# Editing a nanobody against ribosomal protein uS7

We begin with a nanobody that rests two of its loops, CDR2 and CDR3, against a helical face of uS7, a protein of the bacterial small ribosomal subunit. Every structure and binding effect here is computed, not measured.

The target sequence: MPRRKYSKTQRNPVDPVYNDPVIGSTINKILKRGKKSVAERIMYEALETVEKKTGKPARDVYILAIRNVAPTVQVKSKRVGGATYQVPIEIEEDRRQALAITWLMQFAEARKGAGFAQKFAEEIIEASENRGGAIKKKIDTHKMAEANKAFSHYRF

The starting binder: QVQLQESGGGLVQPGGSLRLSCAASGFTISDNNMSWVRQAPGEGREWVSGILGGVGVKDYADSVKGRFTIARDNVKNTLYLLMDSLKSDDTAVYYCAKQSPGYIFFGVRTIDSWGQGTQVTVSS

Co-folded model of the target and the binder:
Amino acid sequence: MPRRKYSKTQRNPVDPVYNDPVIGSTINKILKRGKKSVAERIMYEALETVEKKTGKPARDVYILAIRNVAPTVQVKSKRVGGATYQVPIEIEEDRRQALAITWLMQFAEARKGAGFAQKFAEEIIEASENRGGAIKKKIDTHKMAEANKAFSHYRF
Amino acid sequence: QVQLQESGGGLVQPGGSLRLSCAASGFTISDNNMSWVRQAPGEGREWVSGILGGVGVKDYADSVKGRFTIARDNVKNTLYLLMDSLKSDDTAVYYCAKQSPGYIFFGVRTIDSWGQGTQVTVSS
């Protein structure tokens, strides 16, 4: 039987410690690679490290990191009259958050070092200060969109 | 039960100023992501400004940046929109809105509660 309703306005899972849907969504993205208890441990270890190193509430630092990383525009390939163009497309608000979390995790994983939790904390802290691999990805994404702005009329 | 009641709309000349207020009940404004949204006659709803719960990061639509200021008073549990340098294009019904807690980027699509609106009219 098809699922009755999936929508971006449905209840997001919350985490048991912060009672925060953003943290819950991050745990779910980590979970794709393993067990829930491991994903929760990784996330909470990262947030504890963020708080220790910054002296600020970890949730606030993480929210700022996500907001700094999130792109507003990206290029998408679109076929027009037999040719393929890289067309600047605005990213919907709910997709911006998911992309930012994905990039923070990707560029945390790419860091040298032993544990993902520690690398994720480092990426979060740097991103909250407009630095790091995820921030570079956002900047490059916006530069690509700007370089292709002449094709904006093809977005429809 | 979440309730939002706007006030402070009215008629103003171009270049004038207004302050909109939104009294909230059933929840704490400072713990929630809050927005102002407007709807001009015959138009769709346009997100105007928002403020994040907790950290208090503020955002504005490009059309109002530098002219409008969002603020909150946590003691009165009230959201404000200070509108300066008003233009005829700002004529609309202005809604106070509560955003879904799972989304930290503002938009009409992520609003879970609406006020009834207050009319702002900018004309000579």

Residues are numbered sequentially along each chain, without an antibody scheme. In CDR2, binder L52 and V55 lie against target R67 and D60 respectively, and binder D59 forms a salt bridge with that same arginine.

In CDR3, binder I104 nestles against target I63, I66 and R67, with backbone hydrogen bonds to R67 and Q97. Binder F105 sits among target I66, R67, A70, E93, R96 and Q97. Around them, the backbone of binder G102 bonds to target Q97, binder Y103 leans on target D94, and binder R109 pairs with target E92 and D94.

Each trial edits the best design so far, which we call the template, and is compared with it.

## Trial 1: F106N

With F106N, the modelled interface deteriorates sharply. Binder F106 only grazes target R67 and E93, yet the asparagine variant has no reliable placement. Such light contacts don't explain the loss; perhaps the ring helps shape CDR3.

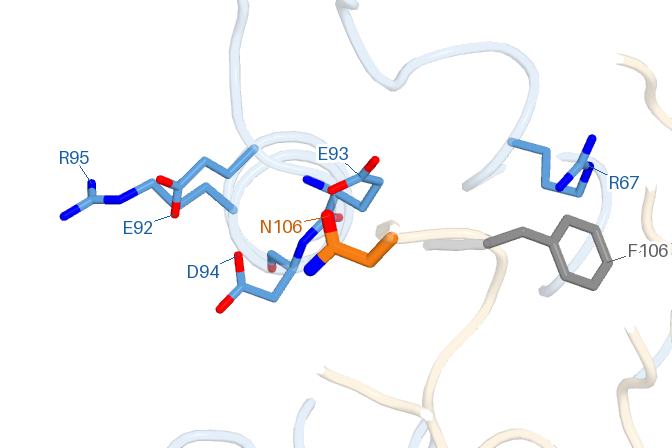
F106N overlaid on the template's pose, with the old side chain in gray, the new in orange, and target residues including R67 and E93 in blue. Only one of the repeated predictions is pictured each time, with dashes for its possible hydrogen bonds; some don't hold up in repeat predictions, and the text doesn't count them.

## Trial 2: D59P and Y103R

Together, D59P and Y103R are computed to be strongly unfavorable, and the pose becomes uncertain. Proline cannot keep the salt bridge from binder D59 to target R67, and arginine replaces the ring resting on target D94. Either edit could be responsible.

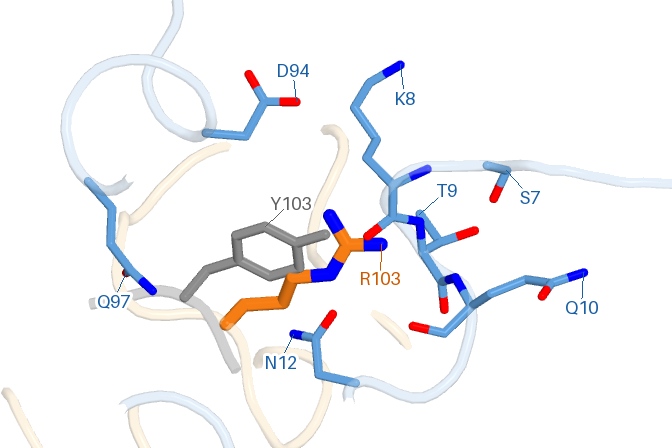
Y103R overlaid on the template's pose, near target N12, D94 and Q97.

## Trial 3: F106R

F106R is predicted to destabilize the complex greatly. You might expect arginine to reach target E93, but the old ring also brushes the positive target R67, and no dependable pose emerges. Both polar replacements fare badly, which suggests that the hydrophobic ring itself matters.

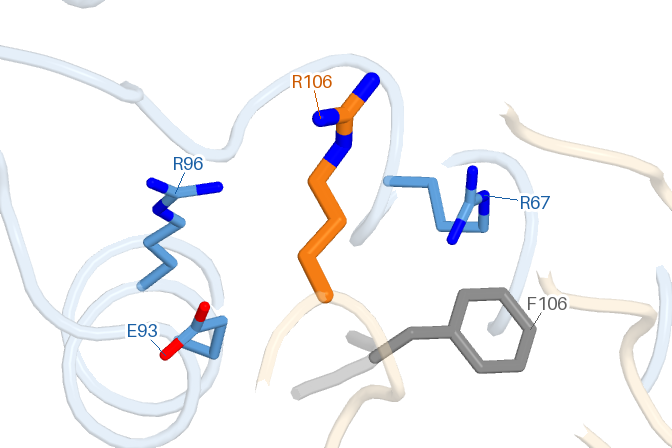
F106R overlaid on the template's pose, beside target R67, E93 and R96.

## Trial 4: F105Y

F105Y adds just a hydroxyl, and the modelled interface deteriorates severely. Binder F105 fits between the target helix carrying I66 and A70 and the one carrying R96 and Q97. That space may have no room or bonding partner for a hydroxyl, though the new pose is too doubtful to tell.

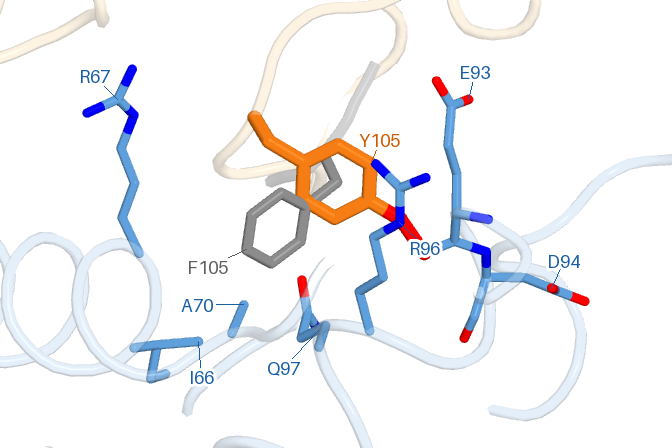
F105Y among target I66, R67, A70, R96 and Q97.

## Trial 5: F105R

At the same position, F105R is computed to be highly unfavorable. We have no trustworthy new contacts, but the edit puts a positive charge where a nonpolar ring lies between target R67 and R96. Along with the tyrosine result, this points to a site that prefers a nonpolar occupant.

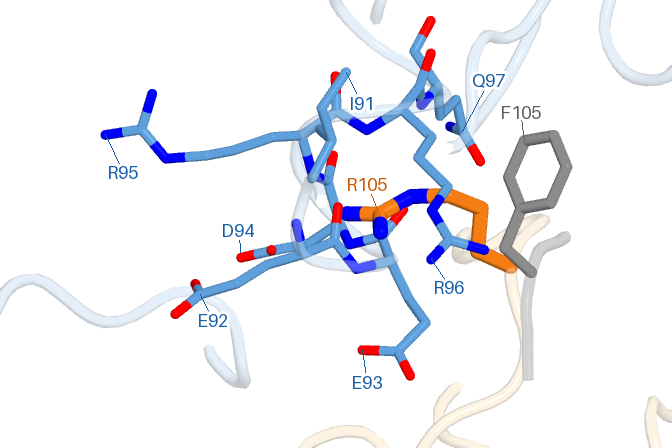
F105R overlaid on the template's pose, near target E93, R96 and Q97.

## Trial 6: T110W

T110W is predicted to stabilize the complex. The threonine has no lasting contact, whereas tryptophan lies across target E93 and D94. Its broad ring probably covers helix surface that a short side chain cannot.

There is a trade: binder F105 loses its packing with target I66 and R96, and binder R109 its salt bridge to target E92. Even so, this variant becomes the template.

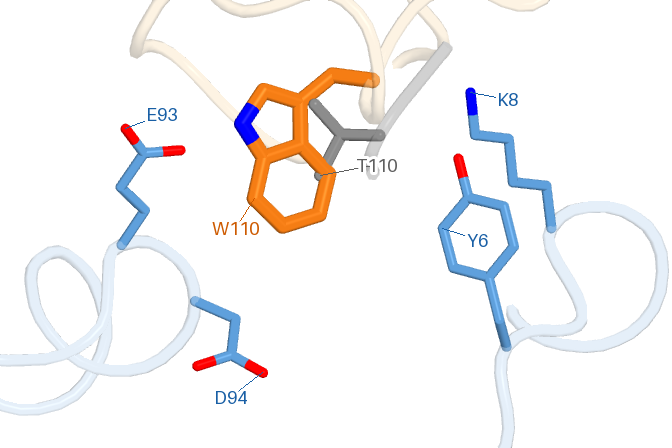
T110W beside target Y6, K8, E93 and D94.

## Trial 7: P101D and W110T

Combining P101D with the reversal W110T is computed to be unfavorable. Binder position 101 skims target P21 with either side chain. Position 110 lets go of target E93 and D94, while binder F105 regains target I66 and R96. Given the previous trial, losing tryptophan is a likely cause, and the aspartate's own effect is unresolved.

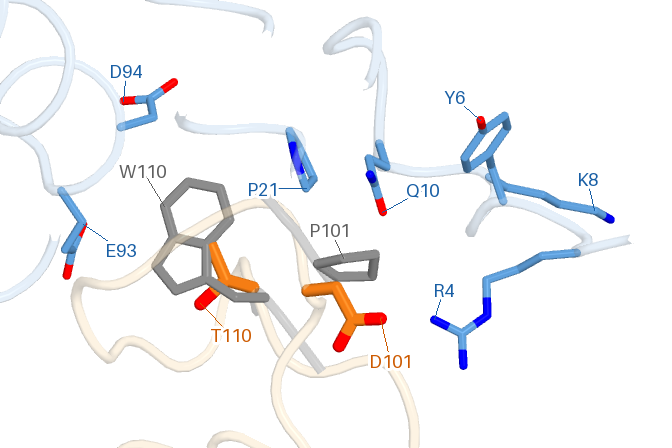
P101D and W110T, with target P21, E93 and D94.

## Trial 8: G102Y and D112E

With G102Y and D112E, the modelled interface improves. Binder Y102 keeps the backbone bond to target Q97, adds packing against target N12 and P21, and hydrogen-bonds to the backbone of N12. Binder E112 makes a backbone bond to target K5, where aspartate had no stable contact, and binder V55 picks up target L64.

Both edits engage the target's N-terminal region, so a wider footprint may be the reason, although we can't divide the credit. Both are carried forward.

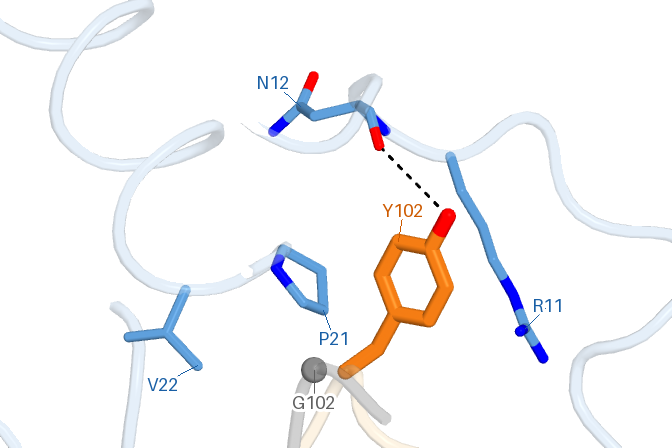
G102Y beside target R11, N12, P21 and V22.

## Trial 9: Y102N, G107S and I111V

The set Y102N, G107S and I111V is computed to be favorable. Binder N102 gives up target P21 but hydrogen-bonds to the backbones of Q10 and N12, lies against R11 and N12, and retains the bond to Q97. An amide can both donate and accept hydrogen bonds, which plausibly suits an exposed loop backbone.

Binder S107 and V111 only brush target E93 and S7, respectively. Meanwhile, binder P101 and E112 close in on target R11, which also comes near the like charge of binder K98. No edit is isolated here, and all three enter the template.

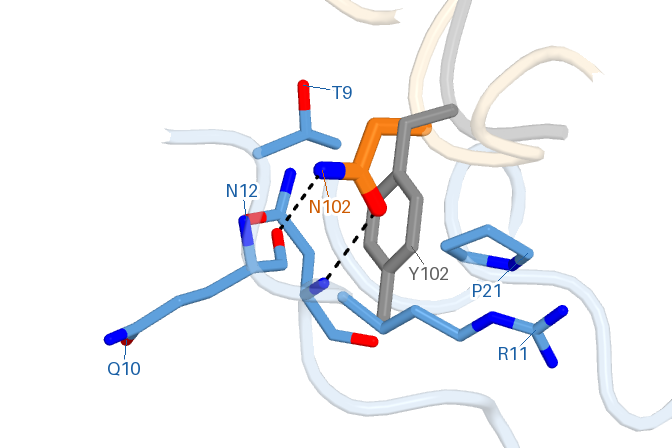
Y102N beside target Q10, R11, N12 and P21.

## Trial 10: Y103R

On its own, Y103R is predicted to destabilize the complex. The tyrosine's packing on target D94 disappears, and the arginine ends up near target R11, where repulsion is likely. Binder E112 also loses its packing against that residue. A new salt bridge from binder R109 to target D94 apparently doesn't compensate.

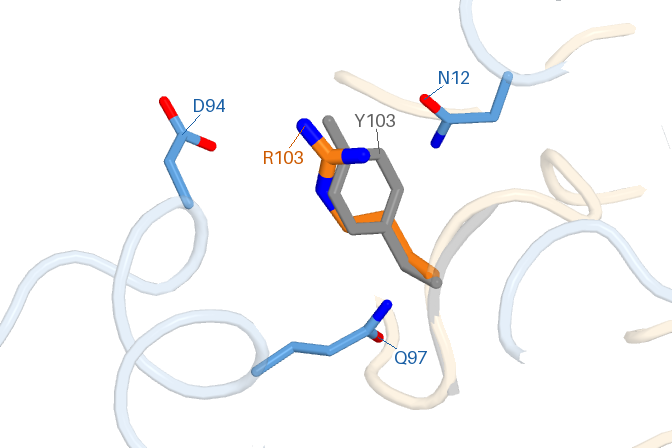
Y103R with target N12, D94 and Q97.

## Trial 11: N102G, W110T and V111I

N102G, W110T and V111I restore three starting residues, and the modelled interface deteriorates sharply. Glycine keeps only the backbone bond to target Q97, threonine hardly reaches target D94, and isoleucine has no regular partner. Binder P101 and E112 also come away from target R11.

Although binder F105 gains target E93 and R96, loosening the hold on loop and helix together probably costs much more.

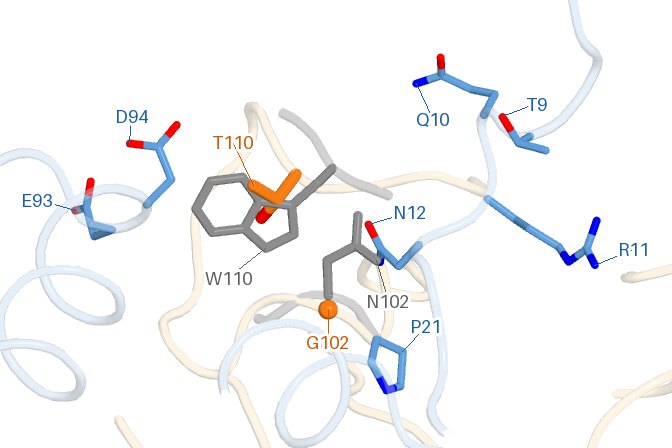
N102G and W110T, with target Q10, R11, N12, E93 and D94.

## Trial 12: D59Y and E112K

The pair D59Y and E112K is computed to be very unfavorable. Binder Y59 still touches target R67 but cannot form the salt bridge. Binder K112 abandons target R11, with which the glutamate pairs in the template.

The pose shifts: binder V57 leaves target R67 and binder P101 leaves target R11, while binder S107 gains a hydrogen bond to target E93. The target's arginines seem to favor acidic partners, though we can't say which pairing matters more.

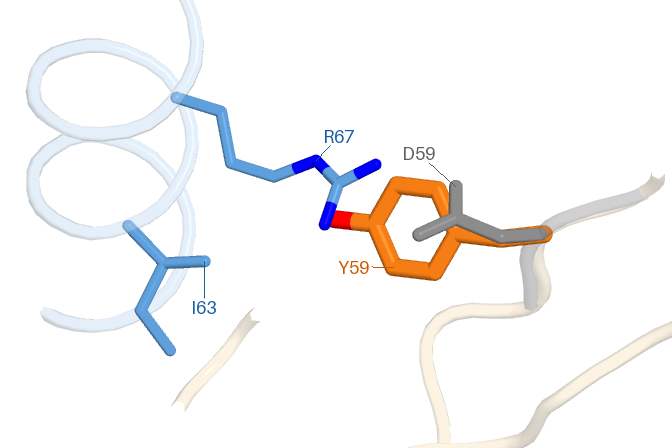
D59Y near target I63 and R67, with the old binder overlaid on the new pose.

## Trial 13: D59K, K98T and Y103L

D59K, K98T and Y103L are predicted to destabilize the complex severely, leaving no credible pose. Removing binder K98 might ease repulsion with target R11. But the new lysine puts a positive charge where target R67 had an acidic partner, and leucine replaces the ring on target D94. Any benefit is hidden in the combination.

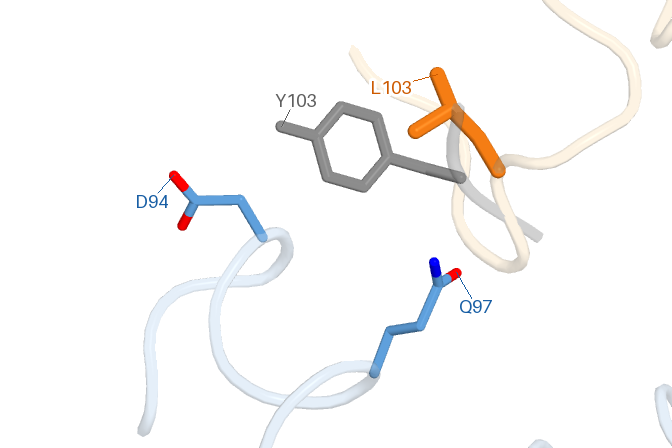
Y103L overlaid on the template's pose, beside target D94 and Q97.

## Trial 14: G53E and S107N

With G53E and S107N, the modelled interface is about as good as before. Binder E53 trades glycine's backbone bond to target R59 for packing and a salt bridge, but also approaches the negative target D20. Binder N107 turns a glancing contact with target E93 into a hydrogen bond.

Elsewhere, binder R109 loses its salt bridge to target E93, and binder E112 its packing on target R11. Gains and losses appear to cancel, and the template stays.

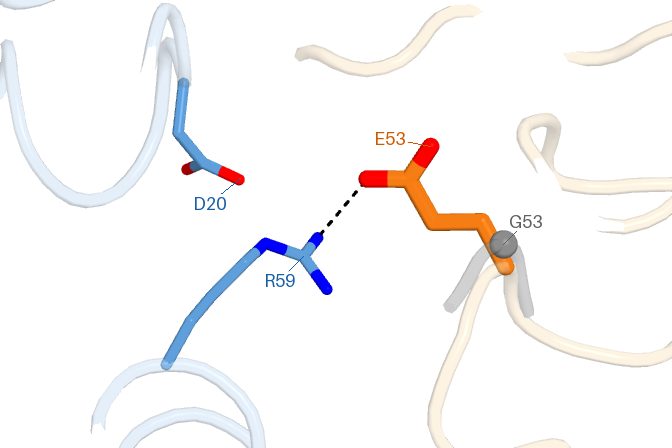
G53E with target D20 and R59.

## Trial 15: V57W

V57W is computed to be unfavorable. Binder V57 rests on target R67, and tryptophan keeps that contact while adding target L64, so the contacts don't account for the result. The bulky ring may simply be awkward to accommodate in CDR2.

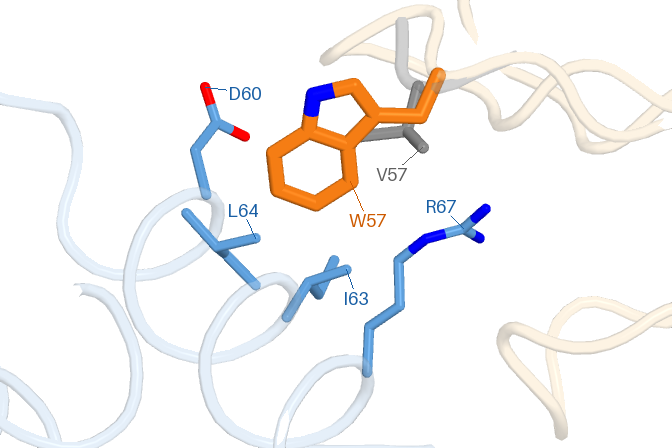
V57W beside target D60, I63, L64 and R67.

## Trial 16: N102H, F105R and R109N

Under N102H, F105R and R109N, the modelled interface deteriorates greatly, and the binder can't be placed with confidence. In the template, binder N102 holds the target loop, binder F105 meets target R67, A70 and Q97, and binder R109 links to target T9 and E93. F105R is damaging alone in the starting design and may be enough here.

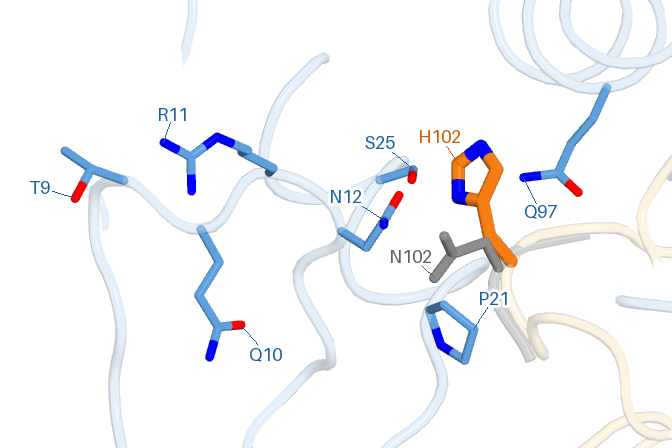
N102H near target Q10, R11, N12 and Q97.

## Trial 17: V55D and F105R

V55D with F105R is predicted to destabilize the complex strongly. The new pose is unreliable, so we reason from the template: binder V55 touches target D60, and binder F105 touches target R67. Each edit would bring like charges together, although the aspartate's share of the damage is unknown.

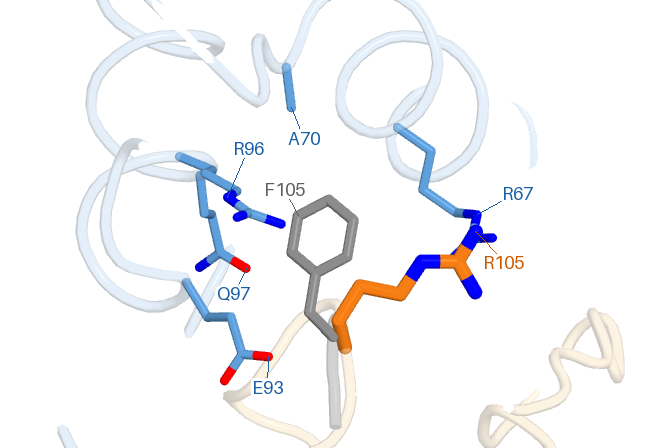
F105R overlaid on the template's pose, among target R67, A70, R96 and Q97.

## Trial 18: I29V, G54N and W110T

I29V, G54N and W110T are computed to be unfavorable. Binder position 29 stays out of the interface, and position 54 remains at the fringe of target R59 and D60. Binder T110 surrenders target E93 and D94 for a faint touch on T9.

Binder F105 gains target E93 and R96, but binder R109 loses its salt bridge to E93. The missing tryptophan is again the likeliest explanation.

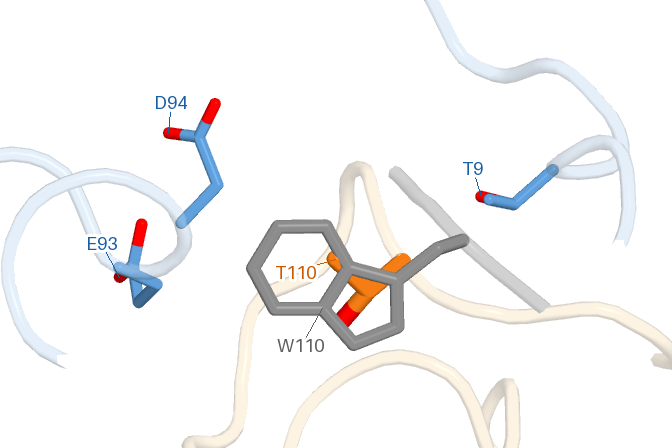
W110T with target T9, E93 and D94.

## The resulting design

The best design overall is the template from trial 9. It carries G102N, G107S, T110W, I111V and D112E, all in CDR3, and is computed to be far more favorable than the start, with a confidently modelled interface.

Its sequence: QVQLQESGGGLVQPGGSLRLSCAASGFTISDNNMSWVRQAPGEGREWVSGILGGVGVKDYADSVKGRFTIARDNVKNTLYLLMDSLKSDDTAVYYCAKQSPNYIFFSVRWVESWGQGTQVTVSS

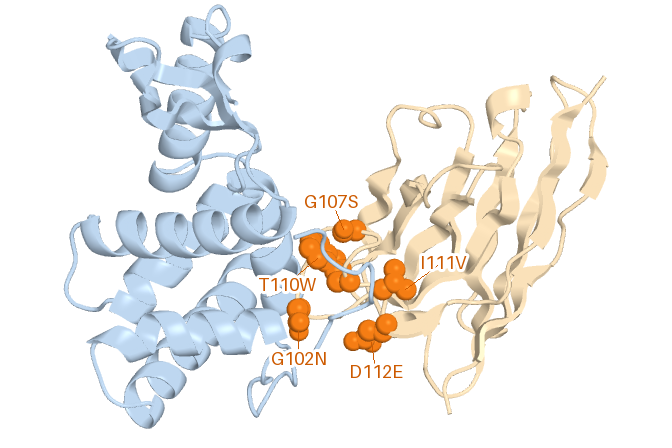
The whole final complex, with the target in pale blue, the binder in pale orange, and side chains that differ from the start as orange spheres.

## What this target wants from a binder

The predictions favor a hydrophobic CDR3 tip against the target's helices. Binder I104, never edited here, lies on target I63, I66 and R67, and phenylalanine is preferred at binder positions 105 and 106 over every replacement tried. Aromatic rings also suit the nearby acidic surface, with binder Y103 on target D94 and binder W110 across target E93 and D94.

The favored designs also reach the target's N-terminal loop, where the small polar binder N102 bonds to the backbone. They offer acids to its arginines too, pairing binder D59 with target R67 and binder E112 with target R11. The support for these three binder positions comes from combined edits, so it is less direct.

The predictions argue against polar groups at binder positions 105 and 106, even a single added hydroxyl at 105, and against new positive charge near target R11 or R67. Nor do they reward contact for its own sake: tryptophan is favorable at binder position 110 and unfavorable at 57, though it adds contacts in both places.